Engineer: A phenylalanine sits on the open face of a β-sheet in our target, an HPr family phosphocarrier protein from Thermoprotei. The binder is a nanobody, with both chains numbered sequentially.

Target: MTVEASFKILNRLGLHARPAALFVKTCRKFKSKIVIFKGDRMADAKNILQVLALDVNQGDEIKVVIEGEDEKEAYMEIENLIKKVLPEVDRG

Starting binder: QVQLVESGGGLVQAGGSLRLSCTASGRTSDLLVTAWFRQAPGKEREFLATVFIETGSTYYMDSVKGRFTISRDKGKNTVYLQMDSLKPEDTAVYYCTALAEGDDGGGYWGQGTQVTVSS

Computed backbone of the complex, before any changes:
């Protein structure tokens, strides 16, 4: 079983600098495997260097695929982070 | 580092089937996922499906769901793409890709295998 969702990135810095660190820290809370796709690039969401290499900017769309026992909990927190937390703390 | 070699491409009539293989070699113990992409002439690369290597769990794009099946043989370090009910629109170069835990890059890519579906 997997959970999949696509997100438009709303915060100013995208997944760079402190927003990227917060995103990776959030994903590391879960036992599930979490993979991000952007275009023809992939990243392990728990690896800061891979996330930075995706070059995710404001306005980009990413696809997140989550697989594991806590996949639904991970999805809910990642959704909240991307849609609410990051835009609030990184307004620009 | 990981090397990926695709095979199984070729010419097939519409409605037919092909099975693509992707064999990984090198430091394969940390592979997280393997995925298939394709690139048709004049189009951008398109993600099709992925498999999580540890568990065999899969995810498919809607465009291929029900026609394509991704699977893996962990013992052979090989991932397969079974393509059924092929259409001329499936004509493309098919790429195997893989992502390893602990690496700093955006993944590994094979050289691609051509699939041509004639009407």
């Amino acid at each position: 079983m997997t959970v999949e969702a696509s997100f438009k990135i709303l915060n100013r810095l995208g997944l760079h600098a402190r927003p990227a660190a917060l995103f990776v820290k959030t994903c590391r809370k879960f036992k599930s495997k979490i993979v991000i796709f952007k275009g023809d690039r992939m990243a392990d969401a728990k690896n800061i260097l891979q996330v930075l290499a995706l070059d995710v900017n404001q306005g980009d769309e990413i696809k997140v695929v989550i697989e594991g026992e806590d996949e639904k909990e991970a999805y809910m927190e990642i959704e909240n982070l991307i849609k609410k937390v990051l835009p609030e703390v990184d307004r620009g | 580092q990981v090397q990926l070699v695709e095979s199984g491409g070729g010419l097939v009539q519409a409605g037919g089937s092909l099975r693509l293989s992707c064999t990984a070699s090198g430091r394969t113990s940390d592979l997280l996922v393997t995925a298939w992409f394709r690139q048709a002439p004049g189009k951008e690369r398109e993600f099709l499906a992925t498999v999580f290597i540890e568990t065999g769990s899969t995810y498919y794009m809607d465009s291929v769901k029900g026609r394509f099946t991704i699977s893996r043989d962990k013992g052979k370090n090989t991932v397969y793409l079974q393509m059924d009910s092929l259409k001329p629109e499936d004509t493309a170069v098919y790429y195997c890709t893989a992502l390893a835990e602990g690496d700093d890059g955006g993944g590994y890519w094979g050289q691609g295998t051509q699939v041509t579906v004639s009407s």

Analyst: That is the target's Phe37, on the same sheet as Val35, Met42 and Val65. All structures and outcomes here are computed predictions about the interface, not measurements.

Engineer: The first trial combines binder edits Ser57→Arg and Gly102→Asn. Ser57, in CDR2, hydrogen-bonds to target Glu67, while Gly102, in CDR3, grazes Asn47 and Gln50. What happens?

Analyst: The calculation strongly disfavors the pair. Arg57 forms a salt bridge with Glu67 and a hydrogen bond to the target's Met1 backbone, while Asn102 finds no steady partner. These contacts don't explain the loss, and neither edit is isolated.

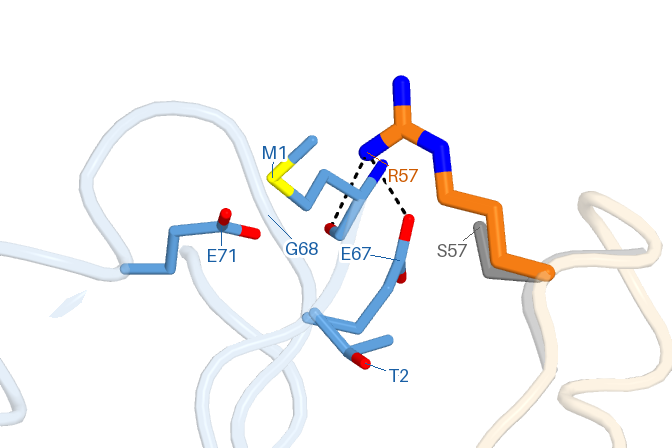
Ser57→Arg near target Met1 and Glu67, with the old side chain gray, the new one orange and target residues blue. Here and below, any dashes link polar atoms that lie close in one sampled model; only those that persist from model to model count as bonds in the text.

Engineer: What about Gly105→Ser? This CDR3 glycine only brushes target Gln50.

Analyst: It is favored, and becomes the current lead. The Ser105 backbone hydrogen-bonds to Gln50, and binder Asp104 gains a hydrogen bond to Asn47. Serine, being less flexible, may steady the loop.

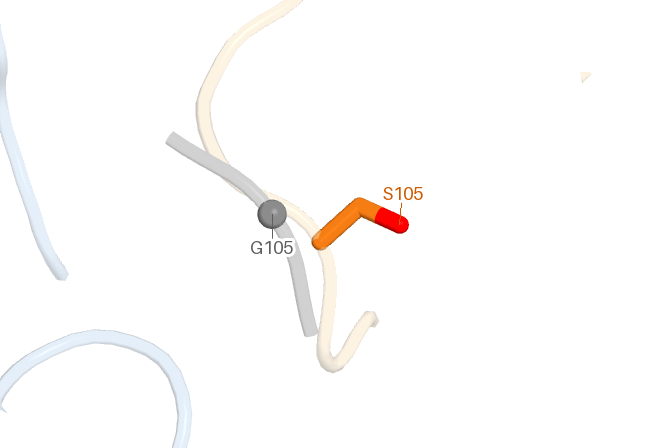
Gly105→Ser, with no target residue close enough to draw.

Engineer: Tyr59, in CDR2, lies against target Glu4, Lys63 and Val65, and hydrogen-bonds to Lys63. How does Tyr59→Asn fare?

Analyst: The calculation disfavors it. Asn59 keeps the hydrogen bond, but neither it nor binder Met61 packs against Lys63 now. The ring's broad surface probably matters more than that bond.

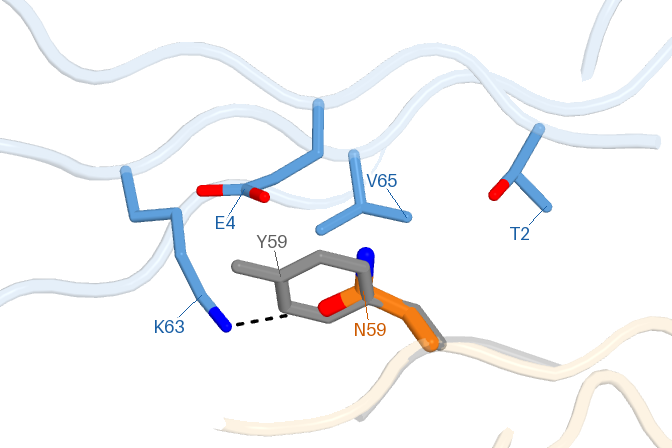
Tyr59→Asn beside target Glu4, Lys63 and Val65.

Engineer: Next come Thr55→Ser and Gly107→Pro. Thr55, in CDR2, touches and hydrogen-bonds to target Glu67; Gly107, in CDR3, hardly reaches Met42.

Analyst: Together they are favored, and both join the current lead. Ser55 keeps the hydrogen bond, and Pro107 settles against Met42, as do binder Ala35 and Thr97. Covering that hydrophobic side chain may outweigh the loss of two CDR3 backbone hydrogen bonds, though the credit can't be divided.

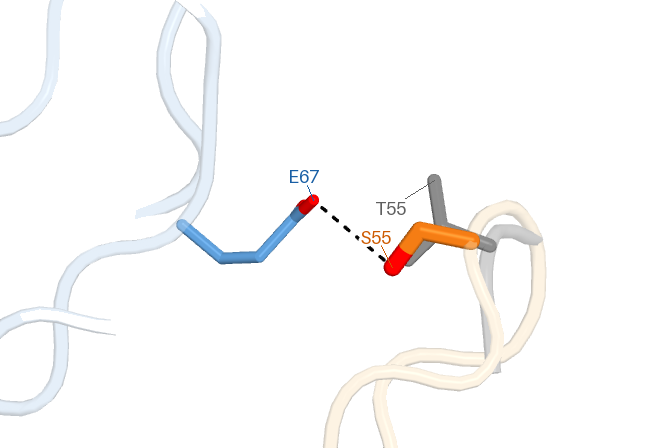
Thr55→Ser beside target Glu67.

Engineer: Phe52, in CDR2, rests on target Thr2, Lys33, Val35, Val65 and Glu67. What does Phe52→Tyr do?

Analyst: It is strongly disfavored. Tyr52 keeps those neighbors and adds hydrogen bonds to the backbone of Lys33 and Val65, so the contacts alone don't explain it. Perhaps burying a hydroxyl there costs more than the bonds return.

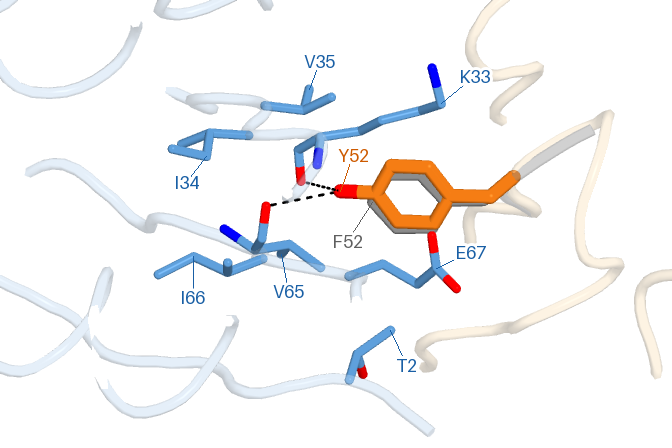
Phe52→Tyr among target Thr2, Lys33, Val35, Val65 and Glu67.

Engineer: And Thr58→Asn, where the CDR2 threonine just skims target Thr2?

Analyst: The calculation is essentially indifferent, so Thr58 stays. Asn58 makes equally little contact, suggesting that this side chain contributes little.

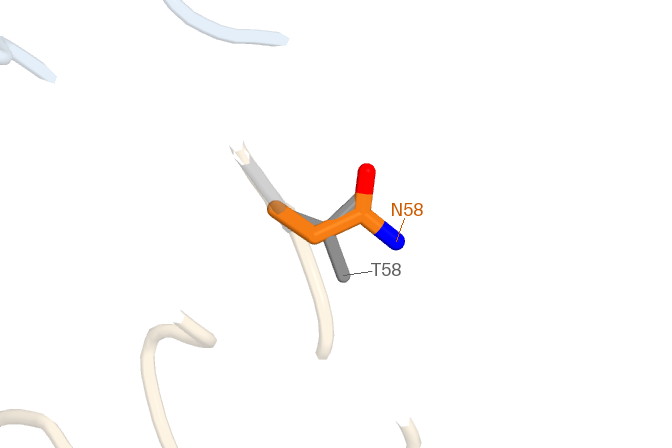
Thr58→Asn, with no target residue within drawing range.

Engineer: Now Leu32→Arg with Leu99→His. Leu32, in CDR1, contacts target Lys33, Val35 and Asp44; Leu99, in CDR3, contacts Met42 and Ala43.

Analyst: This pair is heavily disfavored, and the binder adopts another pose. Arg32 ends up near the like-charged target Arg41, while His99 moves to Leu49, Gln50 and Ala53. Losing two hydrophobic contacts with the sheet may be responsible, but their effects aren't separated.

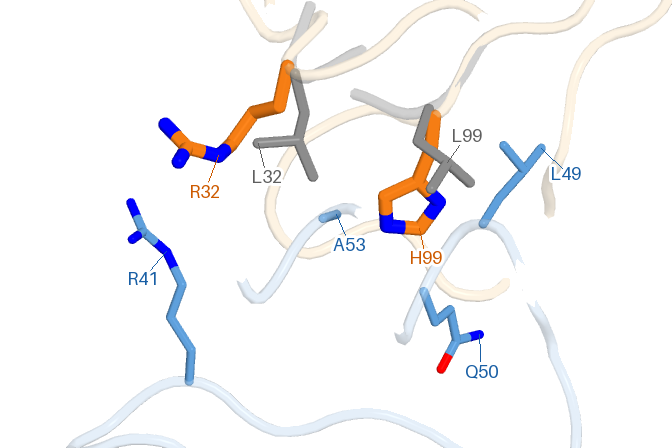
Leu32→Arg and Leu99→His near target Arg41, Leu49, Gln50 and Ala53, with the old binder laid onto the new pose.

Engineer: Asp103, in CDR3, hydrogen-bonds through its backbone to target Gln50. What comes of Asp103→Glu?

Analyst: It is neither favored nor disfavored, and isn't kept. Glu103 has no lasting contact and binder Asp104 lets go of Asn47, but the Ser105 backbone picks up Gln50. The loop seems to trade one bond for another.

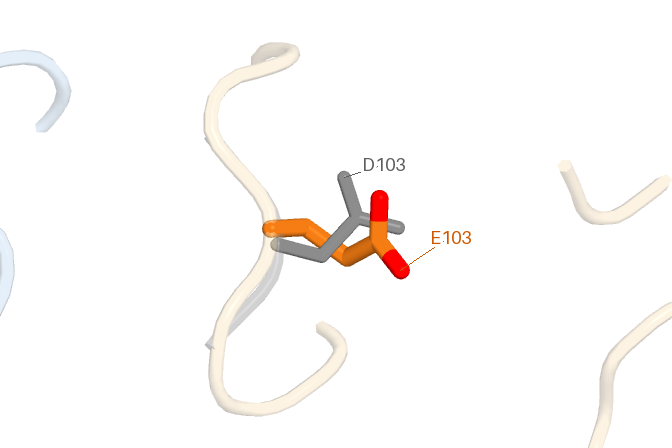
Asp103→Glu, with no target residue near enough to show.

Engineer: How about Phe52→Leu, replacing the ring that lies over target Val35 and Val65?

Analyst: The calculation strongly disfavors it, and yields no reliable pose. Leucine is hydrophobic, but probably lacks the flat area to cover this patch.

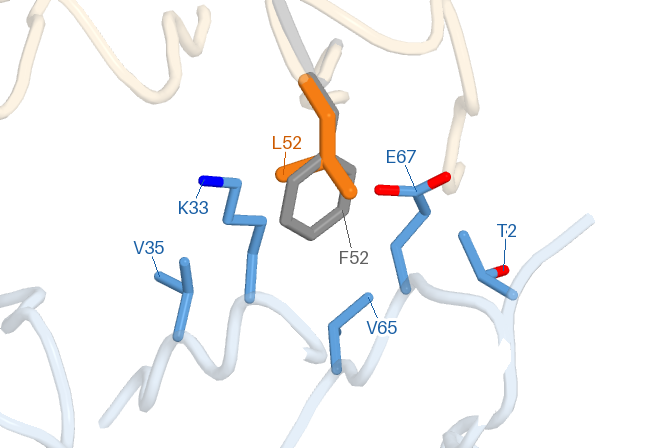
Phe52→Leu laid onto the earlier pose, by target Thr2, Lys33, Val35, Val65 and Glu67.

Engineer: And Phe52→Ile, on that same patch?

Analyst: Strongly disfavored too, with the binder's placement uncertain. Branching nearer the backbone apparently doesn't substitute for the ring's reach.

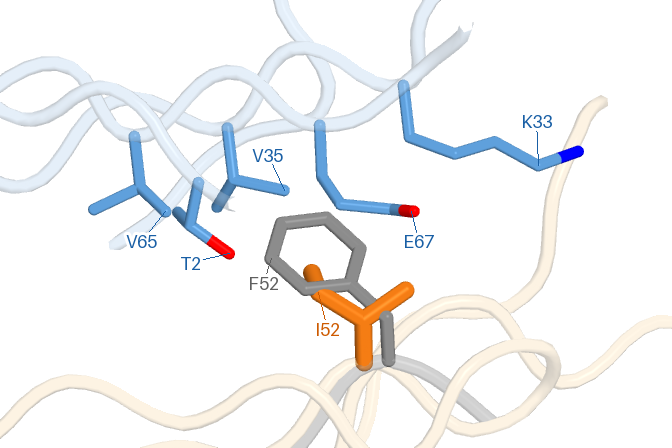
Phe52→Ile with target Thr2, Lys33, Val35, Val65 and Glu67.

Engineer: Pro107 leans on target Met42. What follows from Pro107→Tyr?

Analyst: That edit is sharply disfavored. Tyr107 touches Arg41 and Met42 and hydrogen-bonds to the Asp40 backbone, but binder Thr97 loses Met42. The larger ring may disturb the packing there, or the loop may miss proline's rigidity.

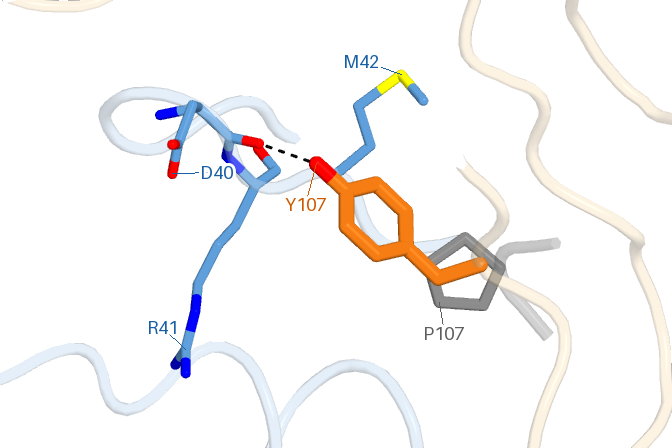
Pro107→Tyr beside target Asp40, Arg41 and Met42.

Engineer: Thr50, in CDR2, sits against target Phe37. How is Thr50→Val received?

Analyst: The calculation favors it, making it part of the current lead. Val50 still meets target Phe37, now joined by the binder's own Phe37. Binder Val33 gains Met42 as Pro107 loses it, and binder Arg45 hydrogen-bonds to the Asp40 backbone. Swapping a hydroxyl for a methyl preserves the shape and likely suits the nonpolar ring better.

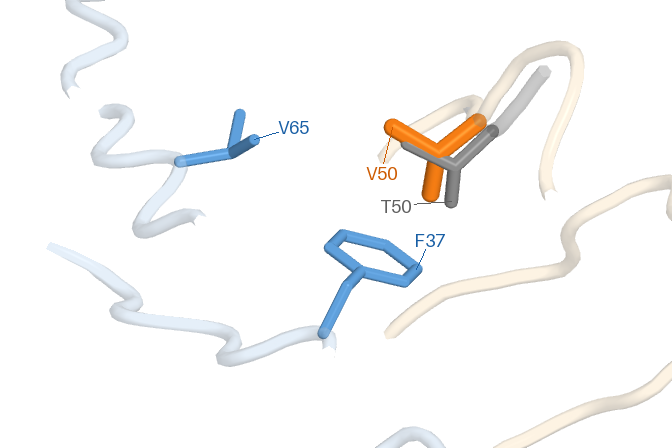
Thr50→Val near target Phe37 and Val65.

Engineer: Then Val50→Tyr, at that same contact with target Phe37?

Analyst: It is strongly disfavored. Tyr50 touches Phe37 and Val65 and hydrogen-bonds to Glu4, but the binder's framework residues Phe37 and Phe47 both lose the target ring. The extra bulk probably crowds them out.

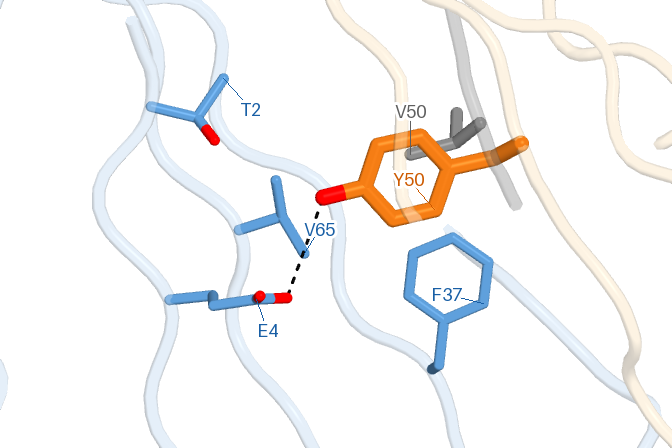
Val50→Tyr among target Glu4, Phe37 and Val65.

Engineer: What of Phe52→Thr, where the ring spans target Thr2, Lys33, Val35, Val65 and Glu67?

Analyst: The calculation heavily disfavors it and cannot place the binder with confidence. A small polar side chain presumably leaves the valines poorly covered.

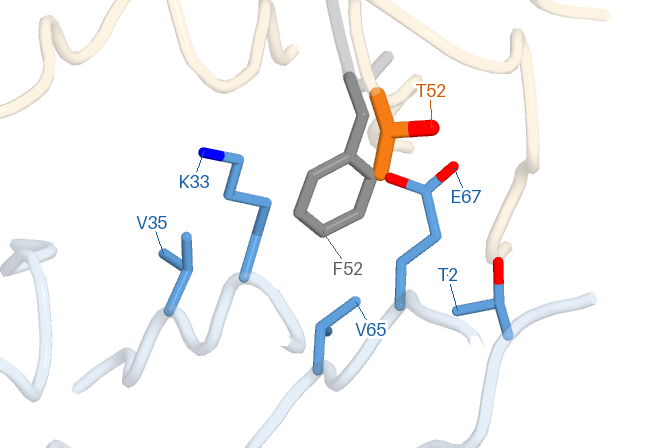
Phe52→Thr by target Thr2, Lys33, Val35, Val65 and Glu67.

Engineer: This trial joins Phe52→Gly and Leu99→Met. Phe52 covers that patch, and Leu99 now contacts target Val35, Met42, Ala43 and Asp44.

Analyst: The combination is strongly disfavored, with no dependable pose. Given the other edits at position 52, losing the ring could suffice, so we learn little about methionine.

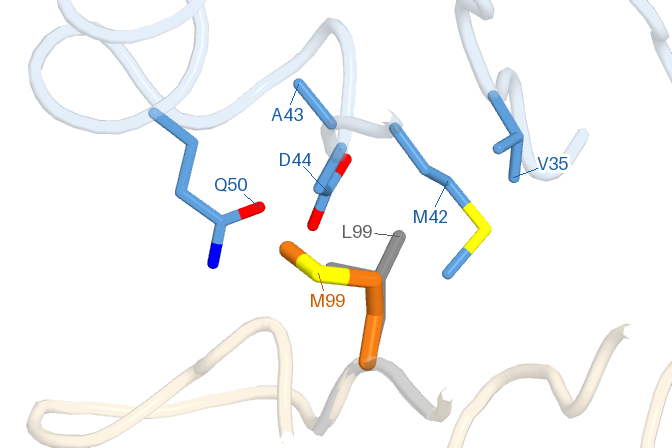
Leu99→Met laid onto the earlier pose, near target Val35, Met42, Ala43 and Asp44.

Engineer: And Leu99→Ile alone, against those four target residues?

Analyst: The calculation sees little difference, so leucine stays. Ile99 holds Met42, Ala43 and Asp44 but not Val35, while binder Pro107 regains Met42. A similarly sized hydrophobic side chain seems to serve.

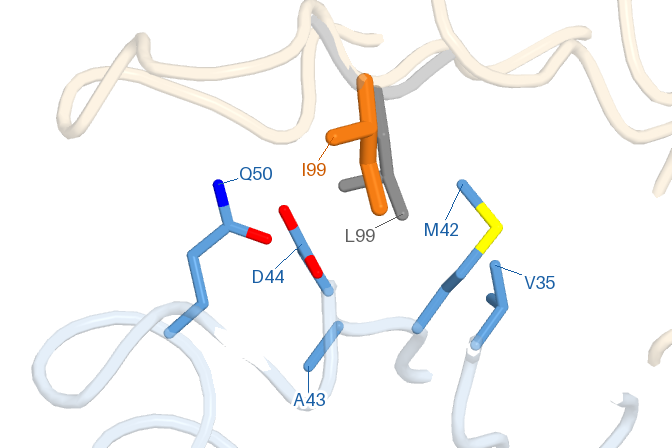
Leu99→Ile beside target Val35, Met42, Ala43 and Asp44.

Engineer: What does Leu99→Asp do in the same spot?

Analyst: It is strongly disfavored, and no trustworthy pose emerges. A carboxylate would face nonpolar Met42 and the like-charged Asp44, a likely double penalty.

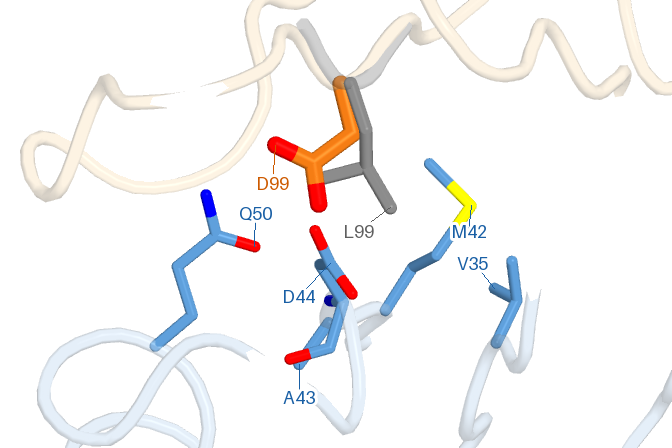
Leu99→Asp laid onto the earlier pose, by target Val35, Met42, Ala43 and Asp44.

Engineer: Consider Ser57→Arg with Asp103→Glu. Ser57 now hydrogen-bonds to target Glu67 and the Met1 backbone, and the Asp103 backbone to Gln50.

Analyst: The calculation disfavors them. Arg57 keeps the Met1 bond but merely touches Glu67, binder Thr58 loses its backbone bond to Thr2, and Glu103 has no steady contact. Since Asp103→Glu was neutral on an earlier lead, arginine is the likelier cause, though it is never tried alone.

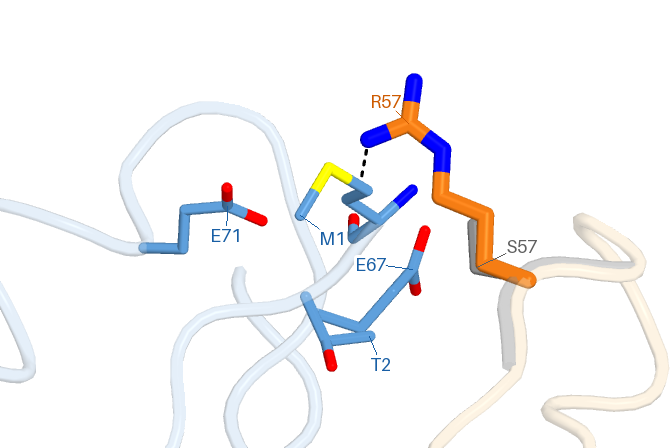
Ser57→Arg near target Met1, Thr2 and Glu67.

Engineer: How does Tyr59→Leu do, given the tyrosine's packing on target Glu4, Lys63 and Val65?

Analyst: It is disfavored. Leu59 retains Glu4 and Val65 but misses Lys63. With asparagine also falling short, the ring's reach appears to count for more than polarity.

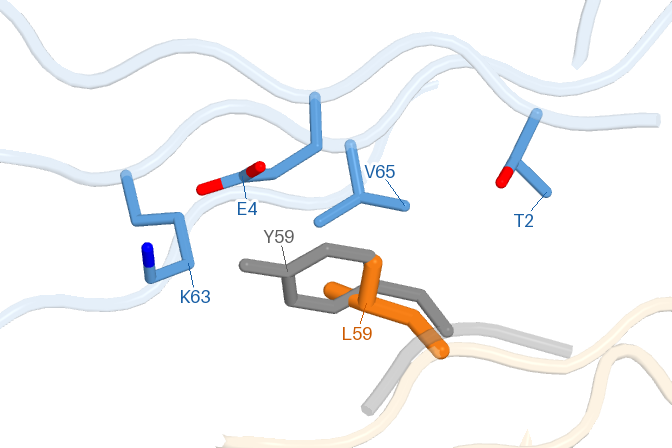
Tyr59→Leu beside target Glu4, Lys63 and Val65.

Engineer: Which design comes out best overall?

Analyst: The one carrying Thr50→Val, Thr55→Ser, Gly105→Ser and Gly107→Pro. The calculation strongly favors it over the start, and its predicted interface is confident.

Final binder: QVQLVESGGGLVQAGGSLRLSCTASGRTSDLLVTAWFRQAPGKEREFLAVVFIESGSTYYMDSVKGRFTISRDKGKNTVYLQMDSLKPEDTAVYYCTALAEGDDSGPYWGQGTQVTVSS

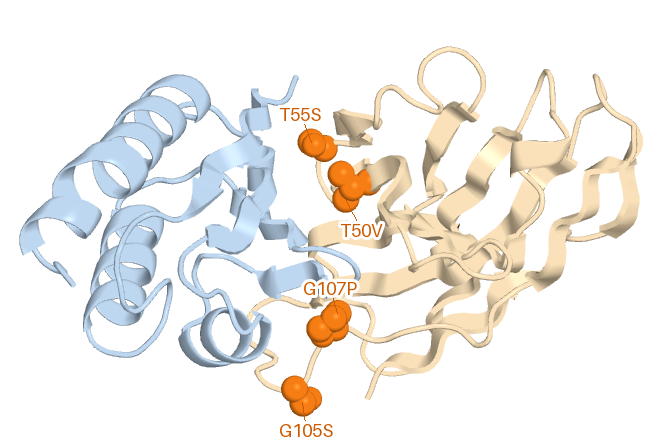
The whole final complex, with the target pale blue, the binder pale orange and the changed side chains as orange spheres.

Engineer: So what does this target want from a binder?

Analyst: The predictions favor close-fitting hydrophobic cover for its sheet. On the binder, that means phenylalanine at 52 over target Val35 and Val65, valine at 50 against target Phe37, leucine or isoleucine at 99 by Met42, and tyrosine at 59 reaching Lys63.

Around that core, the favored design has serines at 55 and 57 bonding to target Glu67, and salt bridges from binder Arg45 to Asp40 and Glu101 to Lys33. Ser105 and Pro107 may help by shaping CDR3, as neither keeps a steady target contact in the final model.

The predictions argue against every replacement tried for Phe52, tyrosine at 50 or 107, smaller side chains at 59, aspartate at 99 and, less certainly, arginine at 57. An added hydrogen bond or salt bridge is not enough by itself to improve predicted binding here.